Substitutions in an antibody Fv directed at bacterioferritin

Target, bacterioferritin from Burkholderiales: MAADARVLGWLTRALQHEFSAVQQYLAQSVLARLSGQPQLAEELHGEALHELEHAQRLMQRLIELGVAPSAGALAPARLGRGVGDFATLNRQLEQTAVVLYQDAADHARRVRDTASEALLRELAHDEAQHYRAWSQHPGPDGS

Starting Fv: VH: EVQLQQSGPELVKPGASVKVSCKASGYTSTDRTVYWVKQNHGESLEWIAYIFTLDDITFYNQKFQGKATVTLDKSSSTAFMHLNSLTSEDSAVYYCARKAKRFFFWGQGTLVTVSA VL: QAVVTQESALTTSPGETVTLTCRSSTGAASALGQVNWVQEKPDHLFSGLIGVFNYRYPGVPARFSGSLTGDKAVLTITGAQTEDEAIYFCALRSDPELVFGGGTKLTVL

Predicted starting complex, target first:
Amino acid sequence: MAADARVLGWLTRALQHEFSAVQQYLAQSVLARLSGQPQLAEELHGEALHELEHAQRLMQRLIELGVAPSAGALAPARLGRGVGDFATLNRQLEQTAVVLYQDAADHARRVRDTASEALLRELAHDEAQHYRAWSQHPGPDGS
Amino acid sequence: EVQLQQSGPELVKPGASVKVSCKASGYTSTDRTVYWVKQNHGESLEWIAYIFTLDDITFYNQKFQGKATVTLDKSSSTAFMHLNSLTSEDSAVYYCARKAKRFFFWGQGTLVTVSA
Amino acid sequence: QAVVTQESALTTSPGETVTLTCRSSTGAASALGQVNWVQEKPDHLFSGLIGVFNYRYPGVPARFSGSLTGDKAVLTITGAQTEDEAIYFCALRSDPELVFGGGTKLTVL
Repeated sequence: MAADARVLGWLTRALQHEFSAVQQYLAQSVLARLSGQPQLAEELHGEALHELEHAQRLMQRLIELGVAPSAGALAPARLGRGVGDFATLNRQLEQTAVVLYQDAADHARRVRDTASEALLRELAHDEAQHYRAWSQHPGPDGS
Repeated sequence: EVQLQQSGPELVKPGASVKVSCKASGYTSTDRTVYWVKQNHGESLEWIAYIFTLDDITFYNQKFQGKATVTLDKSSSTAFMHLNSLTSEDSAVYYCARKAKRFFFWGQGTLVTVSA
Repeated sequence: QAVVTQESALTTSPGETVTLTCRSSTGAASALGQVNWVQEKPDHLFSGLIGVFNYRYPGVPARFSGSLTGDKAVLTITGAQTEDEAIYFCALRSDPELVFGGGTKLTVL
């Protein structure tokens, strides 16, 4: 069974986004610690590990489809003006993931790639939960 | 903390149908995937289906295709599983579970007994 | 189709360290860091213990830990207690399937 080239492209874009998210959350975790906010730093570190789990699942799927995973170029980590900007920046990050992964899942569905669709739907669902969590954080100065 | 409350035990005759409910309570989120699991003879576990609350898309274990139908009522934070054409082999404890990030939260189980 | 294998039964004593293992037939041991461990106590009481990346569920005692050793996921109970007598399942996601192991009955004497 040959893998659908468009689904491979979508999984690769998803993987790129996940590693960009890992990079952003880790960088924010470091900044939070340097800014005297160790509890926020631990929260951001945990988010980075969660996104790394997503990346691992995407790599597994790509390998199952006969492709060596590659994230390519990562988006630069966004730190904003400091800790007070993190919630806004991270909502944007998560919203992008939800849209991307749902679009990817729709393509997987059309070519009857059920395994890829199920994976991408679950990732989108997890990222929508992340988006809501960041929407509940206080705005600037309320971190 | 999410808590899952399932409907009570069912005693039914062969050929009947049953509908099991699973209500999330506490600080609930409608964005959590709902899983349904069968425990056979109080021992082995077997997944039945899962439903994504974001878009209501469902995936079924092929063994339960045509046997089980899962649905969601988002307004009440309640998931449902309908089992049709029951036989004695469907007698089991049925669980719902909801995934939140890295954690699964389980309902208390619903005993379904199919008896002539 | 993936098959997940666990020991059927283990016996330990209070205060001892016991390890339970979980292995996938597909050799996807690289994904075993994403194994979930659940405990079934009497009366069908299921509780999550260890989530993916070996995160301990809130409220789970520190004596429970998860790890990856070779091709196995491992649940370790350091200093077992009589209340730990239960059946322990591991679950592995092999999309679209969710595959459970057969469960390990732990007896604490």

The site is helical. VH mainly faces the target's stretch from Thr114 to Arg132, while VL reaches Glu53, Arg57 and the surface around Leu119. Numbering is sequential along each chain. Binder residues are marked VH or VL, and unmarked residues are the target's. All structures and outcomes here are computed predictions, not assay measurements.

1. VL Asp95 forms a salt bridge with Arg57, touches Leu119 and lies near the like-charged Glu122. Is VL Asp95Glu predicted to be affinity-enhancing, affinity-reducing or affinity-neutral? Result: Affinity-neutral in the model, so the starting design stays. Glutamate keeps the salt bridge and also reaches Ala115 and Ala118, but lengthening the acid apparently offers little.

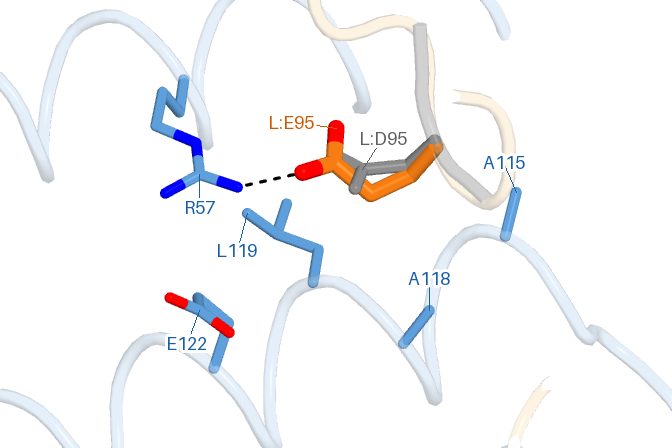
VL Asp95Glu, with the old side chain gray, the new one orange, and target residues including Arg57 and Glu122 blue. Dashes in these pictures mark polar contacts in a single prediction; a bond that most other predictions lack is treated as absent in the text.

2. VH Asp31 pairs with Arg132, VH Phe52 rests against Arg121, Glu122 and His125, VH Thr53 hydrogen-bonds to His125, and VH Asp55 engages Gln102 and Arg121. True or false: a mutant combining VH Asp31Thr, Phe52Tyr, Thr53Ile and Asp55Tyr is predicted to bind about as well as the start? Result: False; predicted binding is far worse. No reliable pose emerges, and the loss cannot be assigned to one substitution.

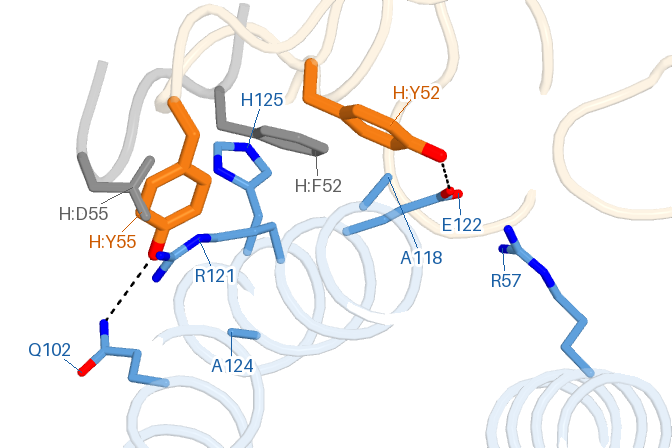
VH Phe52Tyr and Asp55Tyr with Gln102, Arg121, Glu122 and His125.

3. VH Lys101, in CDR-H3, only grazes Glu47, His50 and Gln129. Can VH Lys101Arg be regarded as beneficial for engagement? Result: Yes, it is predicted to be beneficial and is carried forward. Arginine forms a salt bridge with Glu47 and meets Gln129 through packing and a backbone hydrogen bond. Its longer, broader side chain probably spans a gap that lysine cannot.

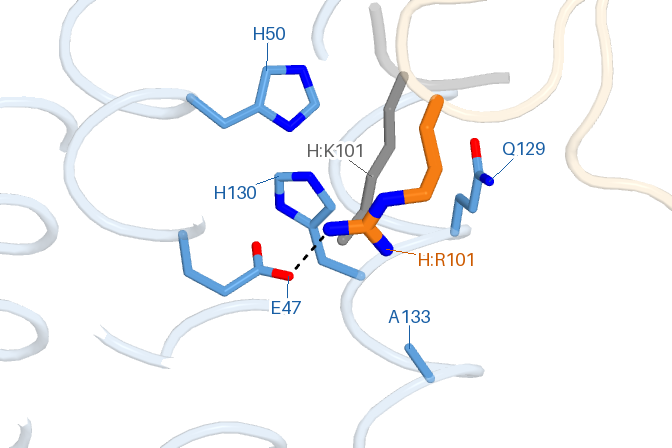
VH Lys101Arg with Glu47, His50 and Gln129.

4. VL Asp95 now contacts Arg57, Ala115 and Leu119. Judge the VL Asp95Tyr mutant: does predicted binding drop? Result: No, it climbs, and this becomes the best design so far. Tyrosine hydrogen-bonds to Arg57 and Glu122 and lies against both, as well as Ala115, Ala118 and Leu119. Covering this nonpolar patch and removing an acid near Glu122 plausibly outweigh the lost salt bridge.

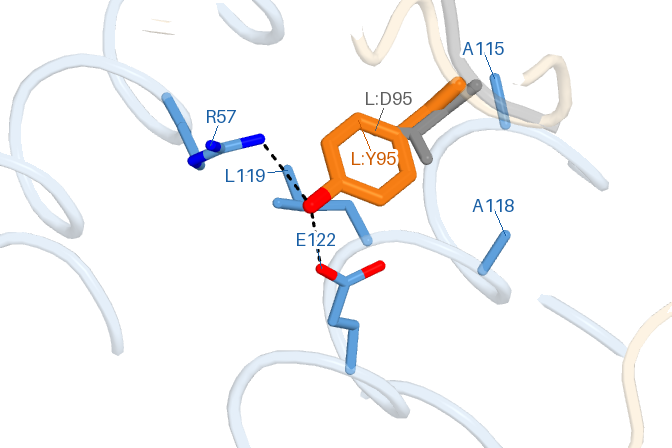
VL Asp95Tyr with Arg57, Ala118, Leu119 and Glu122.

5. VL Tyr95 combines ring packing with hydrogen bonds to Arg57 and Glu122. Does VL Tyr95Phe disrupt association? Result: No, predicted association is essentially unaffected, and tyrosine stays. Phenylalanine loses both hydrogen bonds but still covers Ala118, Leu119 and Glu122, suggesting that the ring matters more than the hydroxyl.

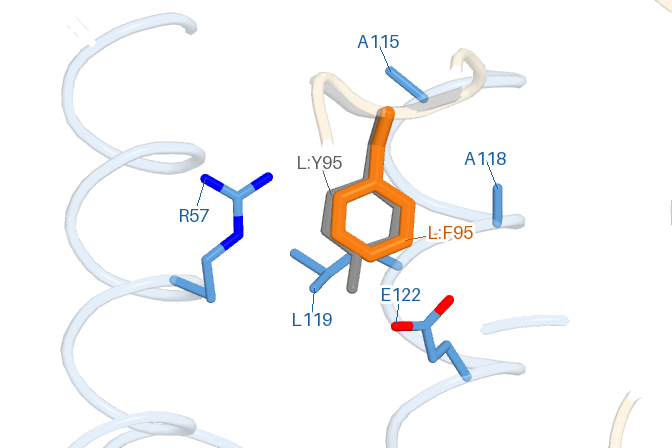
VL Tyr95Phe with Arg57, Ala118, Leu119 and Glu122.

6. VH Leu54, in CDR-H2, touches His125 and Ala128, and its backbone hydrogen-bonds to His125. Which direction does predicted affinity move with VH Leu54Ser? Result: Downward, so leucine stays. Serine keeps the backbone bond and adds another hydrogen bond to His125, which apparently cannot replace leucine's nonpolar packing.

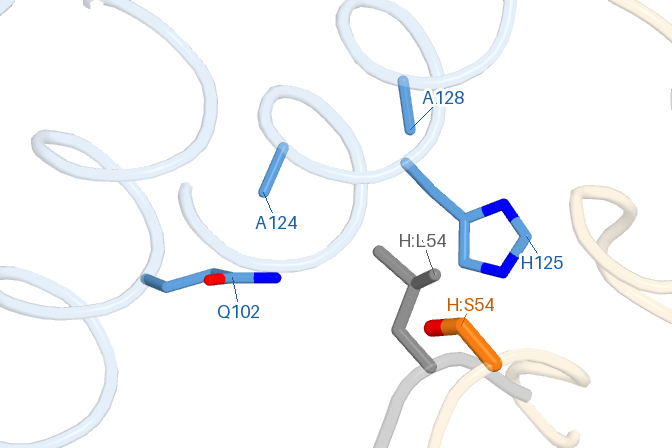
VH Leu54Ser with His125 and Ala128.

7. VH Asp31, in CDR-H1, touches Ala128, hydrogen-bonds to Gln129 and pairs with Arg132. Is VH Asp31Ala affinity-enhancing, affinity-reducing or affinity-neutral? Result: It is predicted to be affinity-neutral and is not adopted. Alanine retains only a backbone hydrogen bond to Gln129. The salt bridge seems dispensable, perhaps because water competes for these charges.

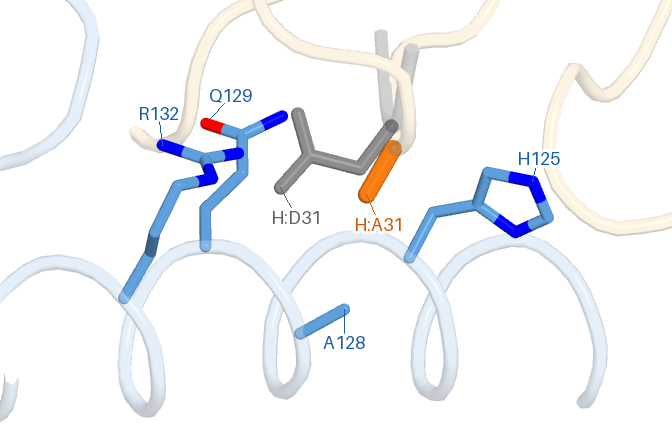
VH Asp31Ala with Ala128, Gln129 and Arg132.

8. VL Tyr95 spans Arg57, Glu122 and the nonpolar patch. True or false: the VL Tyr95Asn mutant and the best design so far bind about equally? Result: False; the mutant is predicted to bind worse and is dropped. Asparagine touches only Ala115 and Ala118, and is probably too small and polar to stand in for a ring.

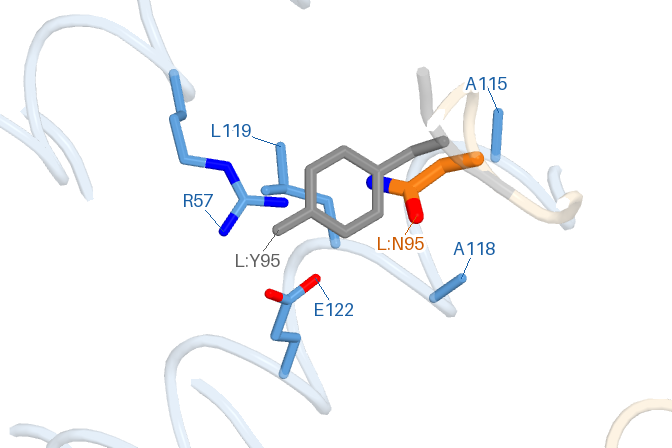
VL Tyr95Asn with Ala115, Ala118 and Leu119.

9. VH Ser29 hydrogen-bonds to Arg132, VH Asp55 engages Gln102 and Arg121, VH Ile57 touches Arg109 and Arg121, and VL Ala29 has no lasting target contact. Can VH Ser29Asp, Asp55Glu and Ile57Val with VL Ala29Gly be regarded as beneficial? Result: Yes, the set is predicted to be beneficial, and all four are carried forward. VH Asp29 forms a salt bridge with Arg132, while VH Glu55 keeps its predecessor's bonds and adds packing against Gln102 and Arg121. VH Val57 touches only Arg121, and VL Gly29 gains no contact. Better pairing with the arginines may explain the gain, but no substitution is tested alone.

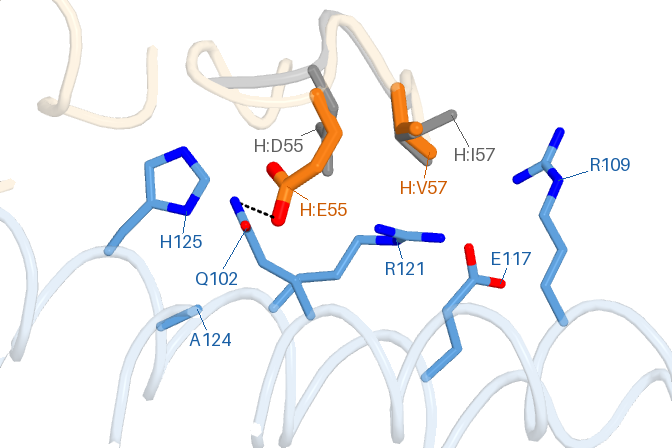
VH Asp55Glu and Ile57Val with Gln102, Arg109 and Arg121.

10. VH Asp29 and VH Glu55 pair with Arg132 and Arg121 respectively, VH Phe59 covers Thr114, Glu117 and Ala118, and VL Phe53 touches Glu53 and Gln56. Judge VH Asp29Ser, Glu55Leu and Phe59Asn with VL Phe53Asn: does predicted binding drop? Result: Yes, it drops steeply, and the set is discarded. The mutant cannot be placed with confidence. Removing two acids and two rings is a plausible cause, though their shares are unknown.

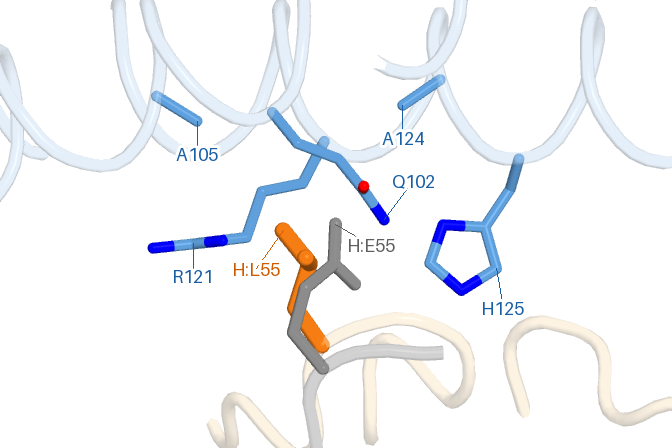
VH Glu55Leu, laid onto the earlier design's pose, with Gln102 and Arg121.

11. VH Glu55 hydrogen-bonds to Gln102 and forms a salt bridge with Arg121. Does VH Glu55Tyr disrupt association? Result: Yes, predicted association is severely disrupted, so glutamate stays. Tyrosine merely rests against Gln102, with both polar bonds gone. This position appears to need an acid facing Arg121.

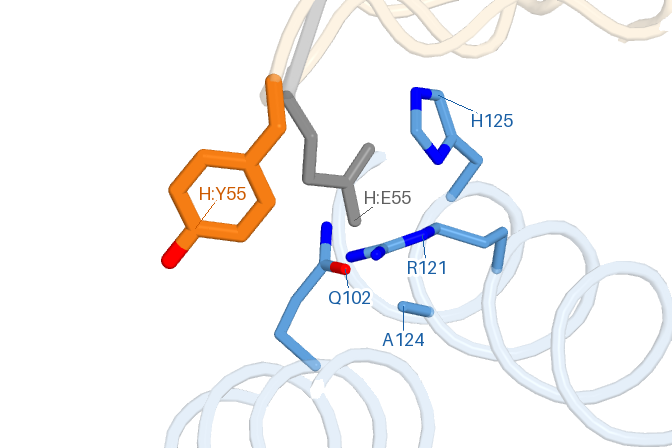
VH Glu55Tyr with Gln102 and Arg121.

12. VH Phe52 lies along Ala118, Arg121, Glu122 and His125, the VH Thr53 backbone bonds to His125, VL Arg93 pairs with Glu122, and VL Tyr95 covers the nonpolar patch. Which direction does predicted affinity move with VH Phe52Leu and Thr53Arg plus VL Arg93Lys and Tyr95Asp? Result: Sharply downward, and none is kept. The first three retain most of their contacts, though VL Lys93 sits near the like-charged Arg57. VL Asp95 pairs with Arg57 but gives up most of the packing and puts an acid beside Glu122. Mutant 4 suggests that this last substitution contributes to the loss.

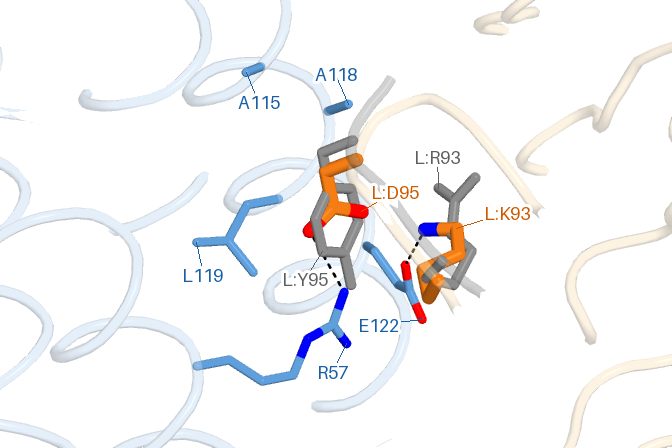
VL Tyr95Asp and Arg93Lys with Arg57, Leu119 and Glu122.

13. VH Thr53 holds His125 through a backbone hydrogen bond. Is VH Thr53Ile affinity-enhancing, affinity-reducing or affinity-neutral? Result: Affinity-neutral by prediction, and threonine stays. Isoleucine makes the same bond, which probably depends little on the side chain.

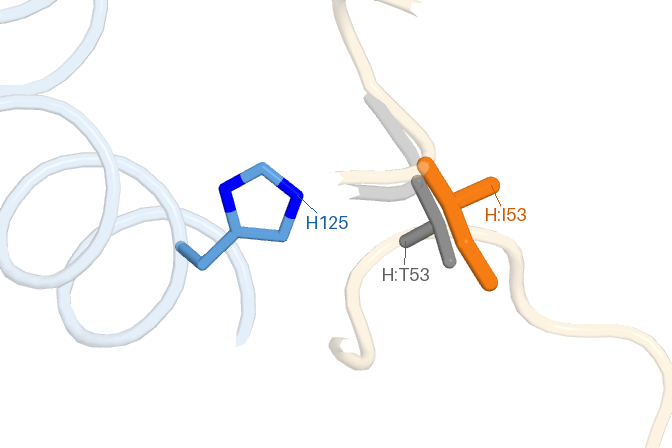
VH Thr53Ile with His125.

14. VH Asp29 pairs with Arg132, VH Glu55 and VH Val57 meet Arg121, and VL Tyr95 bridges Arg57 and Glu122. True or false: a mutant with VH Asp29Glu, Glu55Ser and Val57Trp plus VL Tyr95Gln binds about as well as the best design so far? Result: False; it is predicted to bind far worse and is set aside. VH Glu29 and VH Ser55 make no salt bridges, while VH Trp57 touches Arg109 and Arg121. VL Gln95 reaches Ala118, Leu119 and Glu122 but not Arg57. The missing charge pairs and ring are likely contributors, though their effects cannot be separated.

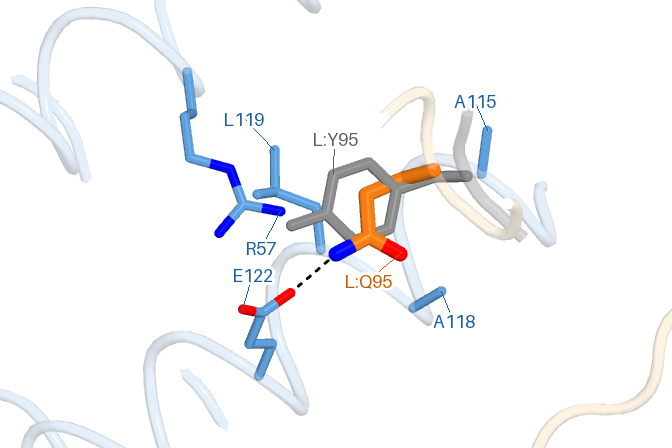
VL Tyr95Gln with Arg57, Ala118, Leu119 and Glu122.

15. VH Phe52 and VH Phe59 lie along the helix bearing Ala118, VH Arg101 engages Glu47, His50, Gln129 and His130, and VL Gln34 meets Arg57 and Gln60. Can VH Phe52Leu, Phe59Arg and Arg101Leu with VL Gln34Arg be regarded as beneficial? Result: No, the set is predicted to be highly detrimental and is not kept. Without a dependable pose, explanations are tentative: leucine cannot pair with Glu47, two rings are gone, and VL Arg34 might repel Arg57.

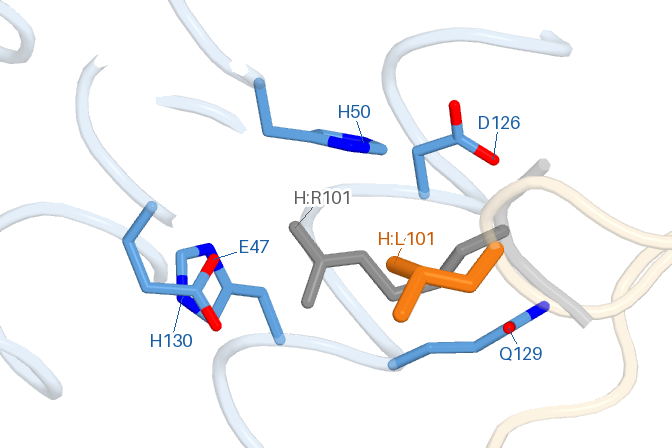
VH Arg101Leu, laid onto the earlier design's pose, with Glu47, His50 and Gln129.

16. VH Phe59, in CDR-H2, rests on Thr114, Glu117 and Ala118. Judge the VH Phe59Glu mutant: does predicted binding drop? Result: Yes, it drops greatly, so phenylalanine stays. The pose is too uncertain to show new contacts. Glutamate presumably sacrifices the ring's packing and brings a negative charge close to Glu117.

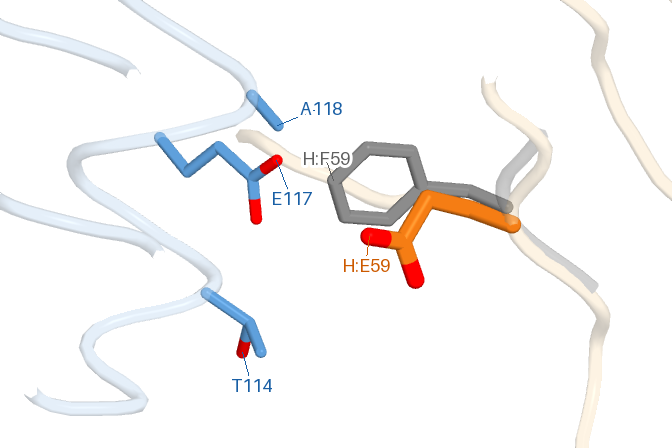
VH Phe59Glu, laid onto the earlier design's pose, with Thr114, Glu117 and Ala118.

The best design overall is mutant 9: VH: EVQLQQSGPELVKPGASVKVSCKASGYTDTDRTVYWVKQNHGESLEWIAYIFTLEDVTFYNQKFQGKATVTLDKSSSTAFMHLNSLTSEDSAVYYCARKARRFFFWGQGTLVTVSA VL: QAVVTQESALTTSPGETVTLTCRSSTGAGSALGQVNWVQEKPDHLFSGLIGVFNYRYPGVPARFSGSLTGDKAVLTITGAQTEDEAIYFCALRSYPELVFGGGTKLTVL

It carries VH Ser29Asp, Asp55Glu, Ile57Val and Lys101Arg with VL Ala29Gly and Asp95Tyr. Its interface is modelled with confidence, and it is predicted to bind far better than the start.

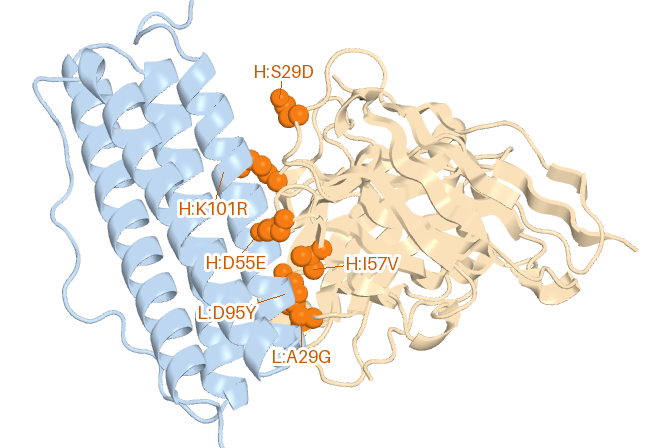
The final complex, with the target pale blue, the binder pale orange and the side chains that differ from the start as orange spheres.

For this target, the predictions favor an aromatic ring at VL 95 over Ala118 and Leu119, arginine at VH 101 reaching Glu47, and an acid at VH 55 facing Gln102 and Arg121. They also favor nonpolar bulk along the helix, with phenylalanine at VH 59 and leucine at VH 54. Aspartate at VH 29 may help, but its support comes only from combined substitutions. VH 31 tolerates alanine and VH 53 tolerates isoleucine, each keeping a backbone hydrogen bond.

The predictions disfavor small polar or acidic residues at VL 95, serine at VH 54, tyrosine at VH 55 and glutamate at VH 59. At VL 95 and VH 54, they reward preserving the packing over trading it for a polar bond.